# Reshaping an antibody against a bacterial alpha/beta fold hydrolase

Our target was a bacterial alpha/beta fold hydrolase, possibly a single domain of it: MADPVPAGPWKSAFADVNGLRMHYVEQGVGPLVLLLHGFPELWYSWRHQLPALAQAGYRAVAPDLRGYGRTGGSGSLADYSIRNLVADIQGLLDALGEKQSVLVGHDFGAVLAWNAALLAPERVRAVAALSNRLPSQAP

Our starting binder was this antibody Fv: VH: QVQLVQSGAEVKKPGASVKVSCKASGYIFEVFFMHWVRQAPGQGLEWMGWINPELGMTNFAQIFQGRVTLTRDTSISTAYMDLNRLKSDDTAVYYCARFLLYNPPIIKDDKFVWGAGTTVTVSS VL: DIQMTQSPSSLSASVGDRVTITCQASQDISILLNWYQQQPGKAPKLLIYDATNLNTGVPSRFSGSGSGTDFTFTISSLQPEDIGTYYCQQTGLTSTFGGGTKLEIK

Modelled complex:
């Protein structure tokens, strides 16, 4: 069971995304930046980036990815294909009312960000990858 | 059950290339990343890279970049590893291994399965 | 690339002994570390994943601990079938194996 969201300058919310009730935390207004955590992380890994990006004039959003945190998910392995995880990201953009986003990913989140750029290039403004070597292609 | 069946032993000369196959069964081939690991005689395990079978995206250990190509054919659930410009110190057993890169706790399936290995001998 | 330093490189112990093997990562890898046993002529077998979790069917005498950079693998009471070489593996977007520990039984 995921812990309650710690108090901070951010706002916690849920969205219905690709058949999933996705938890995310957001802060700021402006162009969207999605912050994609790695394993075994949560939105909380981004707790220092959320206010910094908000102060820099961005709408920063950090979801709990499928199977993690307050989003949860099923035990069905088929739900965790890369295509389905990218569909989650696209659904989140839709729920946030945004056509595009910068995607920032750490570890697995970087794999997800690059695959989102491959599968849905029209939805991805840019990708930044942290702490890991990137896959062989970039948008 | 889950099986990774690798192609047979290869003998090559320096400068040649080798292609090792790994046929998967018993699971959804696309969901798991396929890793390649080698082991020279009397030596430890050396990670070479992975391929995402769903999308064909790859990543390699720095020492192998430019020498290794990873591909797959999802219609027959088979991954391939090509190593070119072979040297005598490329003599090793080459393993394919199925690892789940995205690994949430709710997934209970076996996350790490290994093939039996393919011996590649490079000698002049 | 991350470097994994595994110690000792070889170890000789008697049935019933407590055996300890360590791995140190060159940077913080959280809990992303696995432990394998490899018997001669066979592919590696996963024992411990994510630093502390026993893989299905692995006896409880095997355990793992640690996070960050320092990890420990323990066999509480060595059995004859525990012979082989043990490897740690850093996982994630890239992967690196430790140098291995050859375990011999007196």
């Amino acid at each position: 069971m995921a812990d309650p969201v710690p108090a901070g300058p951010w706002k916690s919310a849920f969205a219905d995304v690709n058949g999933l009730r996705m938890h995310y935390v957001e802060q700021g207004v402006g162009p969207l930046v999605l912050l994609l955590h790695g394993f075994p992380e949560l939105w909380y890994s981004w707790r220092h980036q959320l206010p910094a990006l908000a102060q820099a004039g961005y709408r920063a959003v950090a979801p709990d990815l499928r199977g993690y945190g307050r989003t949860g998910g099923s035990g069905s392995l088929a739900d965790y294909s890369i295509r389905n995880l990218v569909a989650d990201i696209q659904g989140l953009l839709d729920a946030l009312g945004e056509k595009q986003s910068v995607l920032v990913g750490h570890d697995f989140g970087a794999v997800l960000a690059w695959n989102a750029a491959l599968l849905a290039p029209e939805r991805v403004r840019a990708v930044a990858a942290l702490s890991n070597r990137l896959p062989s292609q970039a948008p | 059950q889950v099986q990774l069946v690798q192609s047979g032993a290869e003998v090559k000369k320096p400068g040649a290339s080798v292609k090792v196959s790994c046929k998967a069964s018993g699971y959804i081939f696309e969901v798991f990343f396929m890793h390649w690991v080698r082991q020279a005689p009397g030596q430890g395990l050396e990670w070479m890279g992975w391929i995402n079978p769903e999308l064909g995206m790859t990543n390699f250990a720095q020492i192998f970049q430019g020498r290794v190509t990873l591909t797959r054919d999802t219609s027959i659930s088979t991954a391939y590893m090509d190593l070119n410009r072979l040297k005598s110190d490329d003599t090793a057993v080459y393993y394919c291994a199925r690892f789940l890169l995205y690994n949430p706790p709710i997934i209970k399936d076996d996350k790490f399965v290994w093939g039996a290995g393919t011996t590649v001998t490079v000698s002049s | 690339d991350i470097q994994m330093t595994q110690s000792p490189s070889s170890l000789s112990a008697s049935v019933g002994d407590r055996v300890t093997i360590t791995c140190q990562a060159s940077q913080d890898i959280s809990i992303l570390l696995n432990w394998y046993q490899q018997q001669p002529g066979k592919a590696p077998k996963l024992l411990i994943y994510d630093a502390t979790n026993l893989n299905t069917g692995v006896p409880s005498r095997f355990s793992g601990s640690g996070s960050g950079t320092d990890f420990t693998f323990t066999i509480s009471s060595l059995q004859p079938e525990d012979i082989g070489t043990y490897y740690c593996q850093q996982t994630g977007l890239t992967s690196t194996f430790g140098g291995g520990t050859k375990l011999e039984i007196k």

The site combined target helices bearing Leu77, Tyr80, Ile82, Arg83, Phe108 and Val111 with loops around Phe39 and Tyr68. The heavy-chain CDR3 lay across the middle, CDR2 met the helices, and the light chain covered target Phe39. Numbering here is sequential along each chain and follows no antibody scheme. Every structure and outcome we discuss was predicted by computer, and none was measured.

## 1. Heavy-chain P105M and I106E

We began with heavy-chain P105M and I106E, and the variant ranked far lower than the start. Heavy-chain Pro105 had grazed target Gly67 and Tyr68, while Ile106 had rested against target Ser74 and Gly75. Afterwards, the antibody could not be placed reliably. Perhaps the loop needed proline's stiffness, or tolerated the charge poorly.

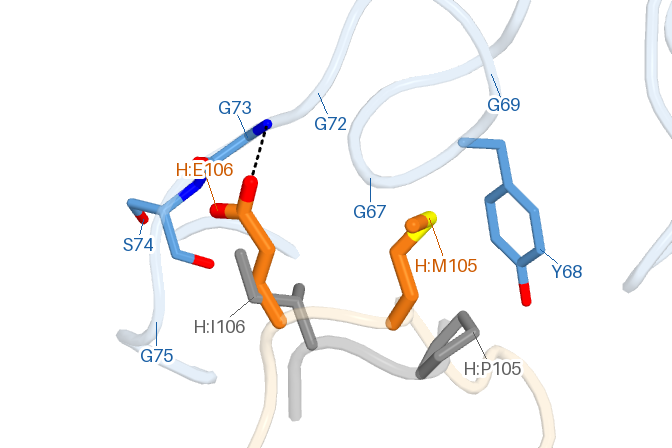
Heavy-chain P105M and I106E near target Gly67, Tyr68, Ser74 and Gly75, with old side chains gray, new ones orange and target residues blue. The close-ups each come from a single predicted structure, whose polar contacts are dashed; some don't hold up in repeat predictions, and the text doesn't count them.

## 2. Heavy-chain M57W and D110N

With heavy-chain M57W and D110N, the modelled interface deteriorated. The methionine had touched target Trp114, whereas the tryptophan lay against target Asn115, Leu118 and Leu119. Heavy-chain position 110 made no lasting contact either way, so the contacts offered no clear explanation.

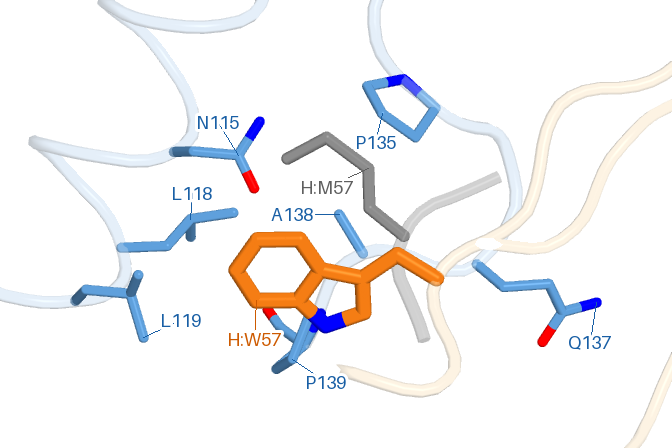
Heavy-chain M57W beside target Asn115, Leu118 and Leu119.

## 3. Heavy-chain I28E and light-chain D50H

Pairing heavy-chain I28E with light-chain D50H made the modelled interaction weaker. Both positions kept their partners, target Ala78 and Phe39 respectively, but heavy-chain Met57 lost target Trp114. The altered charges may have suited those surroundings less well.

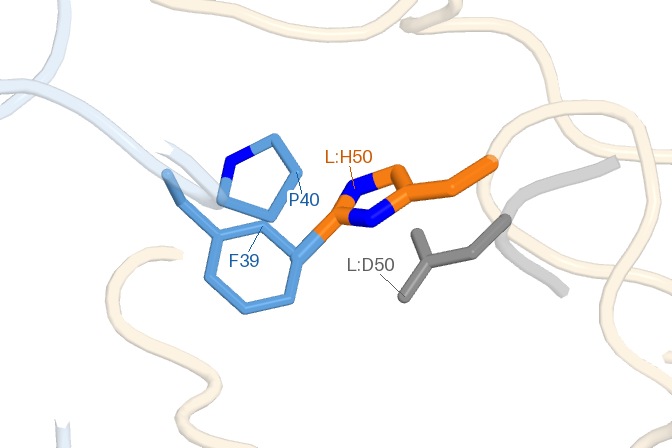
Light-chain D50H beside target Phe39 and Pro40.

## 4. Heavy-chain M57N and Y102M

Next came heavy-chain M57N and Y102M, which ranked far lower and left the docking uncertain. Heavy-chain Tyr102 had nestled among target Leu65, Tyr68, Tyr80, Leu85 and Phe108, hydrogen bonding to the backbone of target Arg66. Methionine offers neither ring nor hydroxyl, a likely cause, although the other swap also removed the side chain touching target Trp114.

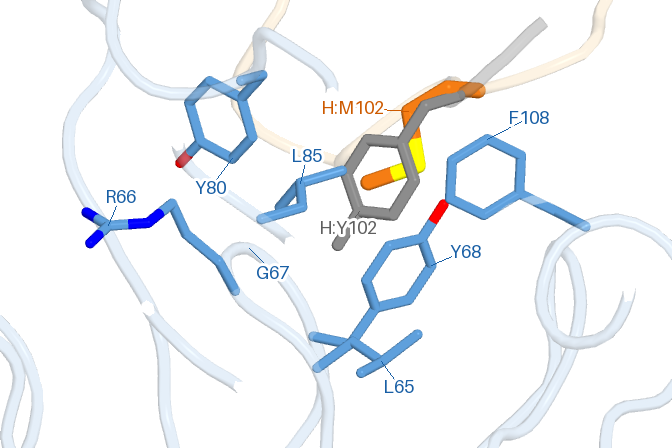
Heavy-chain Y102M among target Arg66, Tyr68, Tyr80, Leu85 and Phe108.

## 5. Heavy-chain F33K and N59Q

Under heavy-chain F33K and N59Q, the modelled interface deteriorated sharply, and no dependable arrangement emerged. Heavy-chain Phe33 had covered target Ile82 and Val111, while heavy-chain Asn59 had no regular partner. Putting a charge against that greasy patch was plausibly the problem.

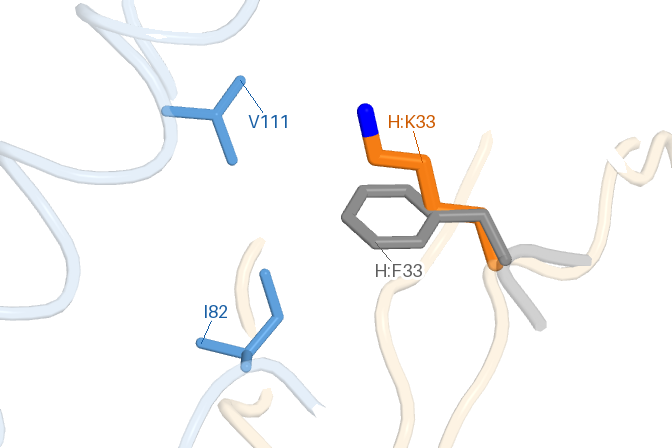
Heavy-chain F33K, laid onto the earlier design's pose, near target Ile82 and Val111.

## 6. Heavy-chain F33Y and M57Q

With heavy-chain F33Y and M57Q, the modelled interface improved, and this variant replaced the start as the best design so far. The glutamine traded contact with target Trp114 for a hydrogen bond to target Asn115, which heavy-chain Leu55 stopped touching. The tyrosine only brushed target Ile82 and Val111. Elsewhere, heavy-chain Ile106 reached target Gly73, and light-chain Ile31 reached target Phe39. Pairing two amides may have helped, but neither swap was tested alone.

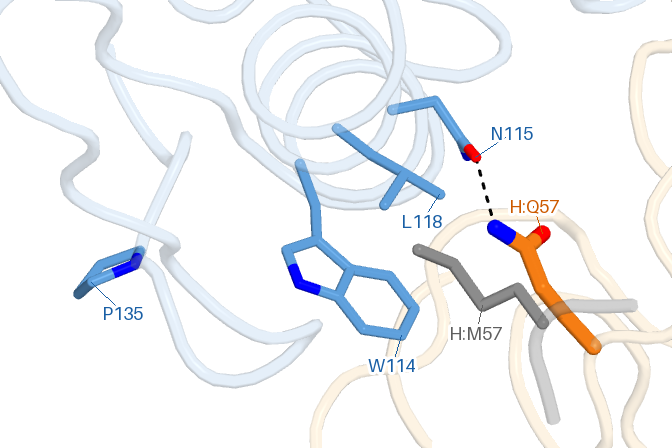
Heavy-chain M57Q beside target Trp114, Asn115 and Leu118.

## 7. Heavy-chain I28D and L101Q

Adding heavy-chain I28D and L101Q gave a variant that ranked lower. The aspartate let go of target Ala78, while the glutamine stayed against target Phe108, as leucine had. Light-chain Ile31 and Asp50 both lost target Phe39, and heavy-chain Ile106 lost target Gly73, suggesting a looser fit beyond the swaps.

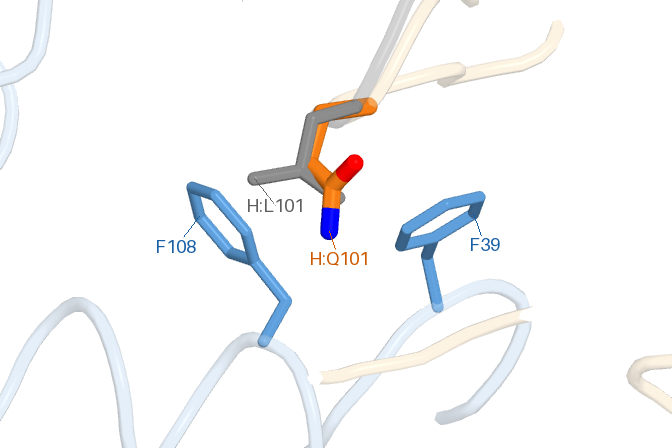
Heavy-chain L101Q near target Phe39 and Phe108.

## 8. Heavy-chain I28D and light-chain L32K

Combining heavy-chain I28D with light-chain L32K made the modelled interaction stronger, and both swaps were carried forward. The lysine preserved leucine's contact with target Phe39 and added a salt bridge to target Asp107. Its hydrocarbon stem and charged tip probably suited this aromatic and acidic pair. The new aspartate merely skimmed target Ala78, and heavy-chain Leu55 gained contact with target Arg83.

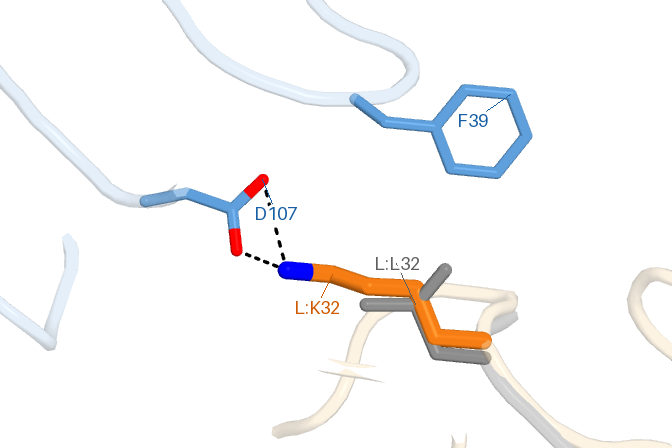
Light-chain L32K beside target Phe39 and Asp107.

## 9. Heavy-chain P105F and light-chain K32Y

Heavy-chain P105F with light-chain K32Y ranked far lower than the best design so far, with no trustworthy placement. The proline had been resting on target Tyr68, and the lysine had engaged target Phe39 and Asp107. Tyrosine could not supply that salt bridge, and replacing the proline may again have disturbed the loop.

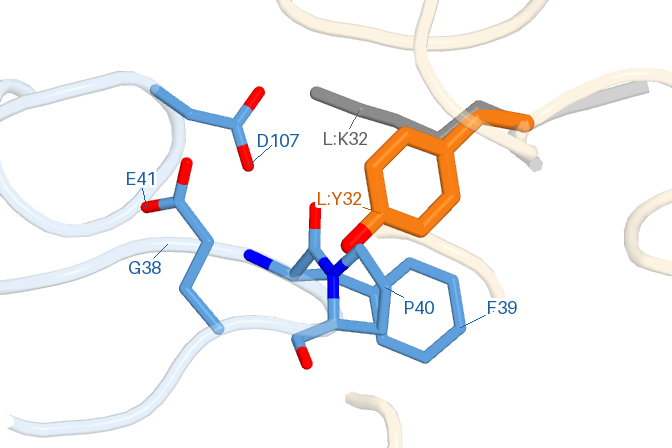
Light-chain K32Y, laid onto the earlier design's pose, near target Phe39, Pro40 and Asp107.

## 10. Heavy-chain V31Y and N52F

After heavy-chain V31Y and N52F, the modelled interaction got weaker. The valine had been touching target Leu77; the tyrosine instead met target Ser81 and Arg83 and formed a backbone hydrogen bond with target Ile82. The phenylalanine pressed on that same isoleucine, which asparagine had only grazed. But heavy-chain Glu54 lost its hydrogen bond to target Ile82 and its packing there and on target Ser81. The rings may have crowded it out.

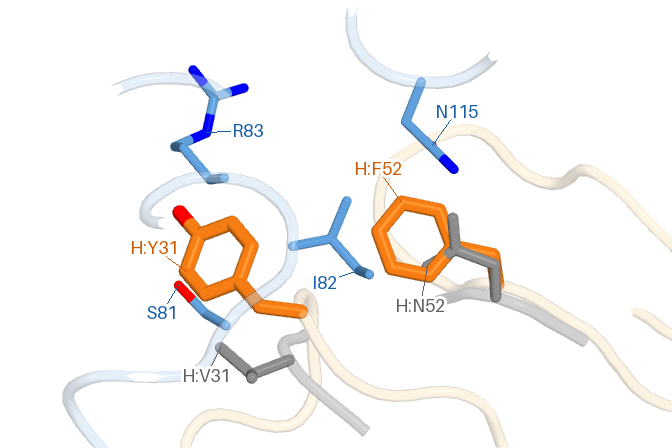
Heavy-chain V31Y and N52F near target Ser81, Ile82 and Arg83, with the old binder laid onto the new pose.

## 11. Heavy-chain P53N and light-chain G92S

Heavy-chain P53N with light-chain G92S ranked higher and became the best design so far. Heavy-chain position 53 had no consistent contact before or after, and the serine added just a faint touch on target Asp107. Heavy-chain Leu100 gained target Leu77, heavy-chain Val31 shifted from there to target Ser81, and heavy-chain Asn103 lost its backbone hydrogen bond to target Tyr68. These contacts did not readily explain the gain.

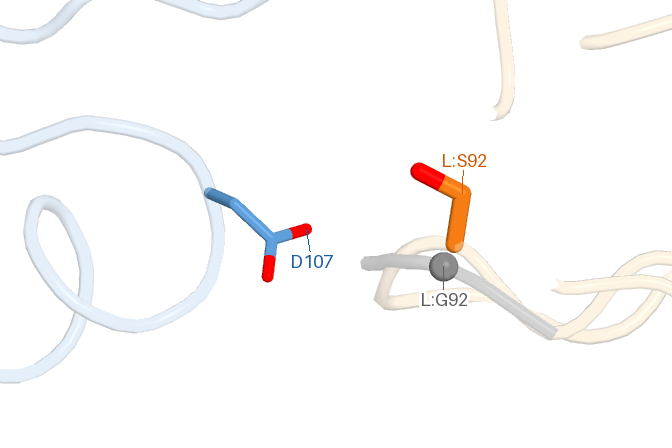
Light-chain G92S beside target Asp107.

## 12. Heavy-chain L100H and light-chain S30D

Heavy-chain L100H and light-chain S30D left the ranking about level and were not kept. The histidine retained leucine's contact with target Leu77. Where serine had brushed target Phe39 and Pro40, the aspartate leaned on that proline and formed a salt bridge with target Arg133. A new charge pair, then, guaranteed nothing.

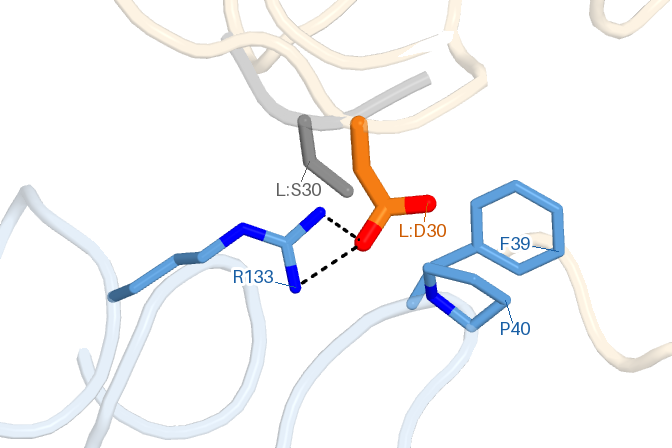
Light-chain S30D near target Phe39, Pro40 and Arg133.

## 13. Heavy-chain R98Y and light-chain D50G

With heavy-chain R98Y and light-chain D50G, the modelled interface deteriorated. The arginine had lightly touched target Leu77, and the aspartate had sat against target Phe39. Neither replacement held a stable contact, so lost packing may have contributed.

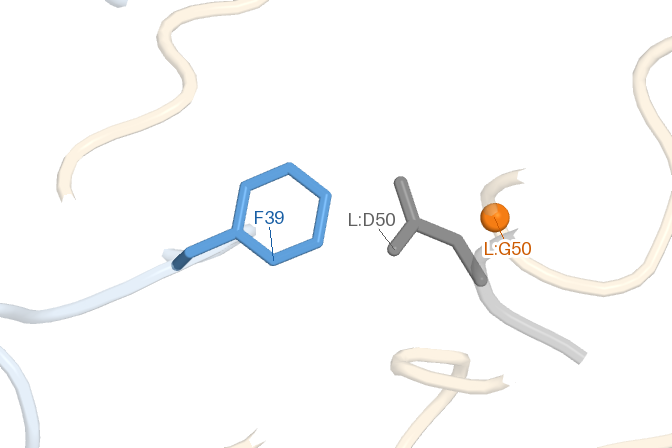
Light-chain D50G beside target Phe39.

## 14. Heavy-chain L101Q and D110N

Heavy-chain L101Q and D110N together ranked about the same, so the best design so far stood. The glutamine touched target Phe108 more lightly than leucine had, and the asparagine just reached target Leu77. Possibly in compensation, heavy-chain Tyr33 settled on target Ile82, and heavy-chain Glu54 gained a backbone hydrogen bond to target Arg83.

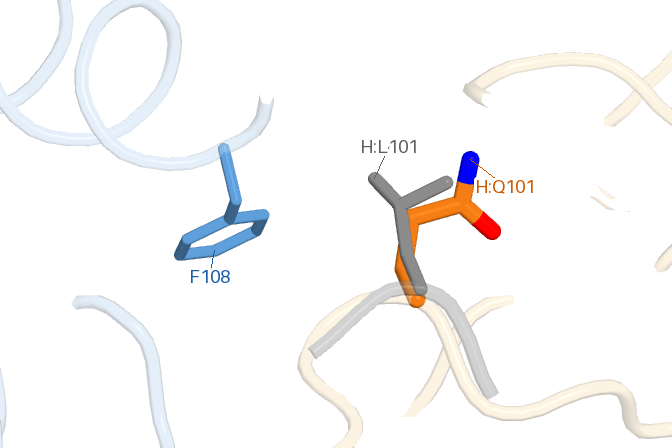
Heavy-chain L101Q beside target Phe108.

## 15. Heavy-chain I107V and light-chain L93W

Heavy-chain I107V plus light-chain L93W made the modelled interaction weaker. The valine kept isoleucine's partners, target Gly75, Leu77 and Tyr80. The leucine had spanned target Asp107, Phe108 and Val111, but tryptophan reached only the last of these, perhaps because its broad ring fitted poorly.

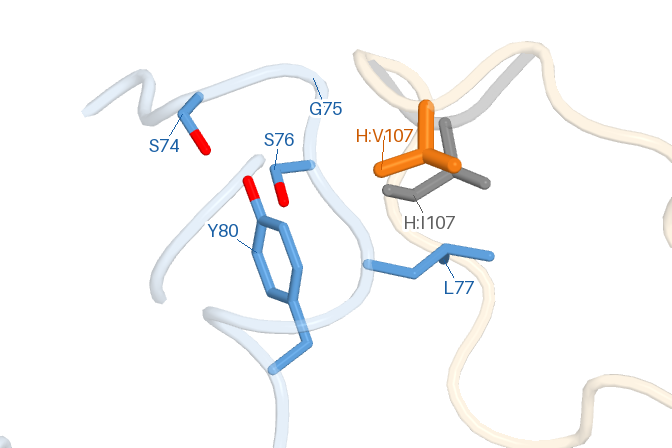
Heavy-chain I107V near target Gly75, Leu77 and Tyr80.

## 16. Heavy-chain N53P and Q57L

The variant with heavy-chain N53P and Q57L ranked far lower. The restored proline, like the asparagine, had no persistent target partner. The leucine lay against target Leu118 but could not make glutamine's hydrogen bond to target Asn115. That pointed to a role for the amide, though the proline could also have altered the loop.

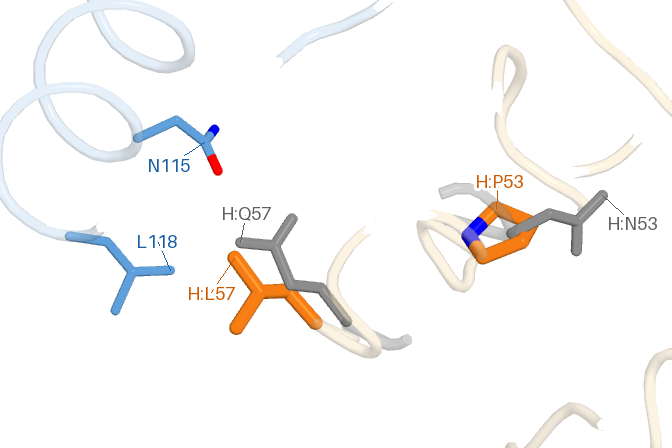
Heavy-chain N53P and Q57L with target Asn115 and Leu118.

## 17. Heavy-chain L101Y and light-chain L93G

Following heavy-chain L101Y and light-chain L93G, the modelled interface deteriorated. The tyrosine kept target Phe108 and added target Val111, while the glycine gave up target Asp107, Phe108 and Val111. Removing the light-chain leucine may have outweighed anything the ring offered.

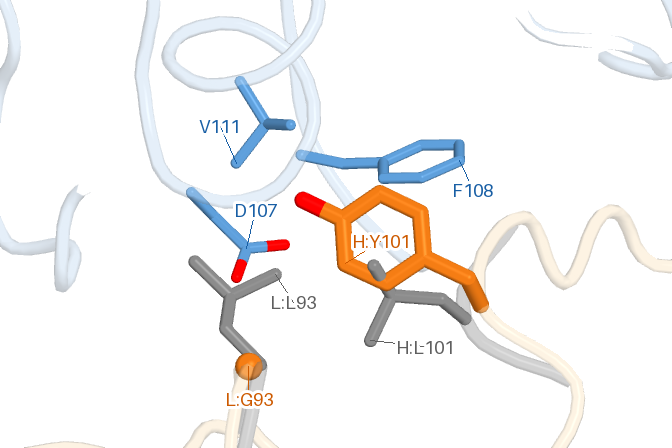
Heavy-chain L101Y and light-chain L93G near target Asp107, Phe108 and Val111.

## What this target wants from a binder

The overall best was variant 11: VH: QVQLVQSGAEVKKPGASVKVSCKASGYDFEVFYMHWVRQAPGQGLEWMGWINNELGQTNFAQIFQGRVTLTRDTSISTAYMDLNRLKSDDTAVYYCARFLLYNPPIIKDDKFVWGAGTTVTVSS VL: DIQMTQSPSSLSASVGDRVTITCQASQDISIKLNWYQQQPGKAPKLLIYDATNLNTGVPSRFSGSGSGTDFTFTISSLQPEDIGTYYCQQTSLTSTFGGGTKLEIK

It carried heavy-chain I28D, F33Y, P53N and M57Q, with light-chain L32K and G92S. It ranked far higher than the start, and its interface was predicted with confidence.

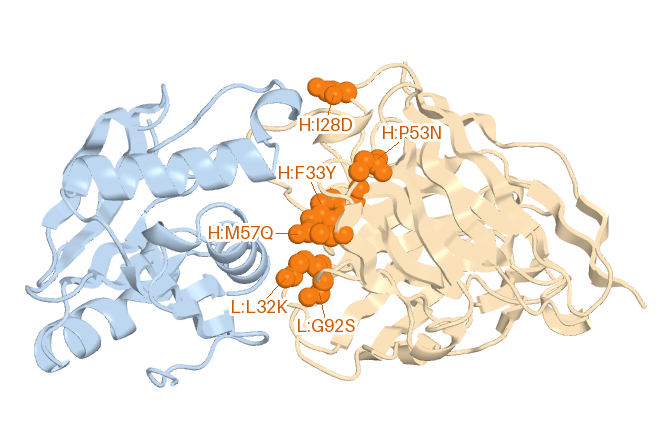
The whole final complex, with the target pale blue, the binder pale orange and side chains that differ from the start as orange spheres.

So what should we take home? Because swaps came in pairs, lessons about single positions remain inferences. The predictions favored preserving the heavy-chain CDR3 core: aromatic Tyr102 in its pocket, rigid Pro104 and Pro105 against target Tyr68, and aliphatic Ile106 and Ile107 along the target's glycine-rich loop.

Around that core, they favored matched polar partners: acidic heavy-chain Glu54 at target Arg83, the amide of heavy-chain Gln57 at target Asn115, and basic light-chain Lys32 between target Phe39 and Asp107. They also favored keeping light-chain Asp50 on target Phe39, and a medium-sized hydrophobic side chain at light-chain position 93, against target Phe108 and Val111.

They disfavored variants that replaced heavy-chain Tyr102 or Pro105, put lysine at heavy-chain position 33, made heavy-chain position 57 leucine or tryptophan, crowded target Ile82 with rings at heavy-chain positions 31 and 52, or trimmed light-chain contacts down to glycine.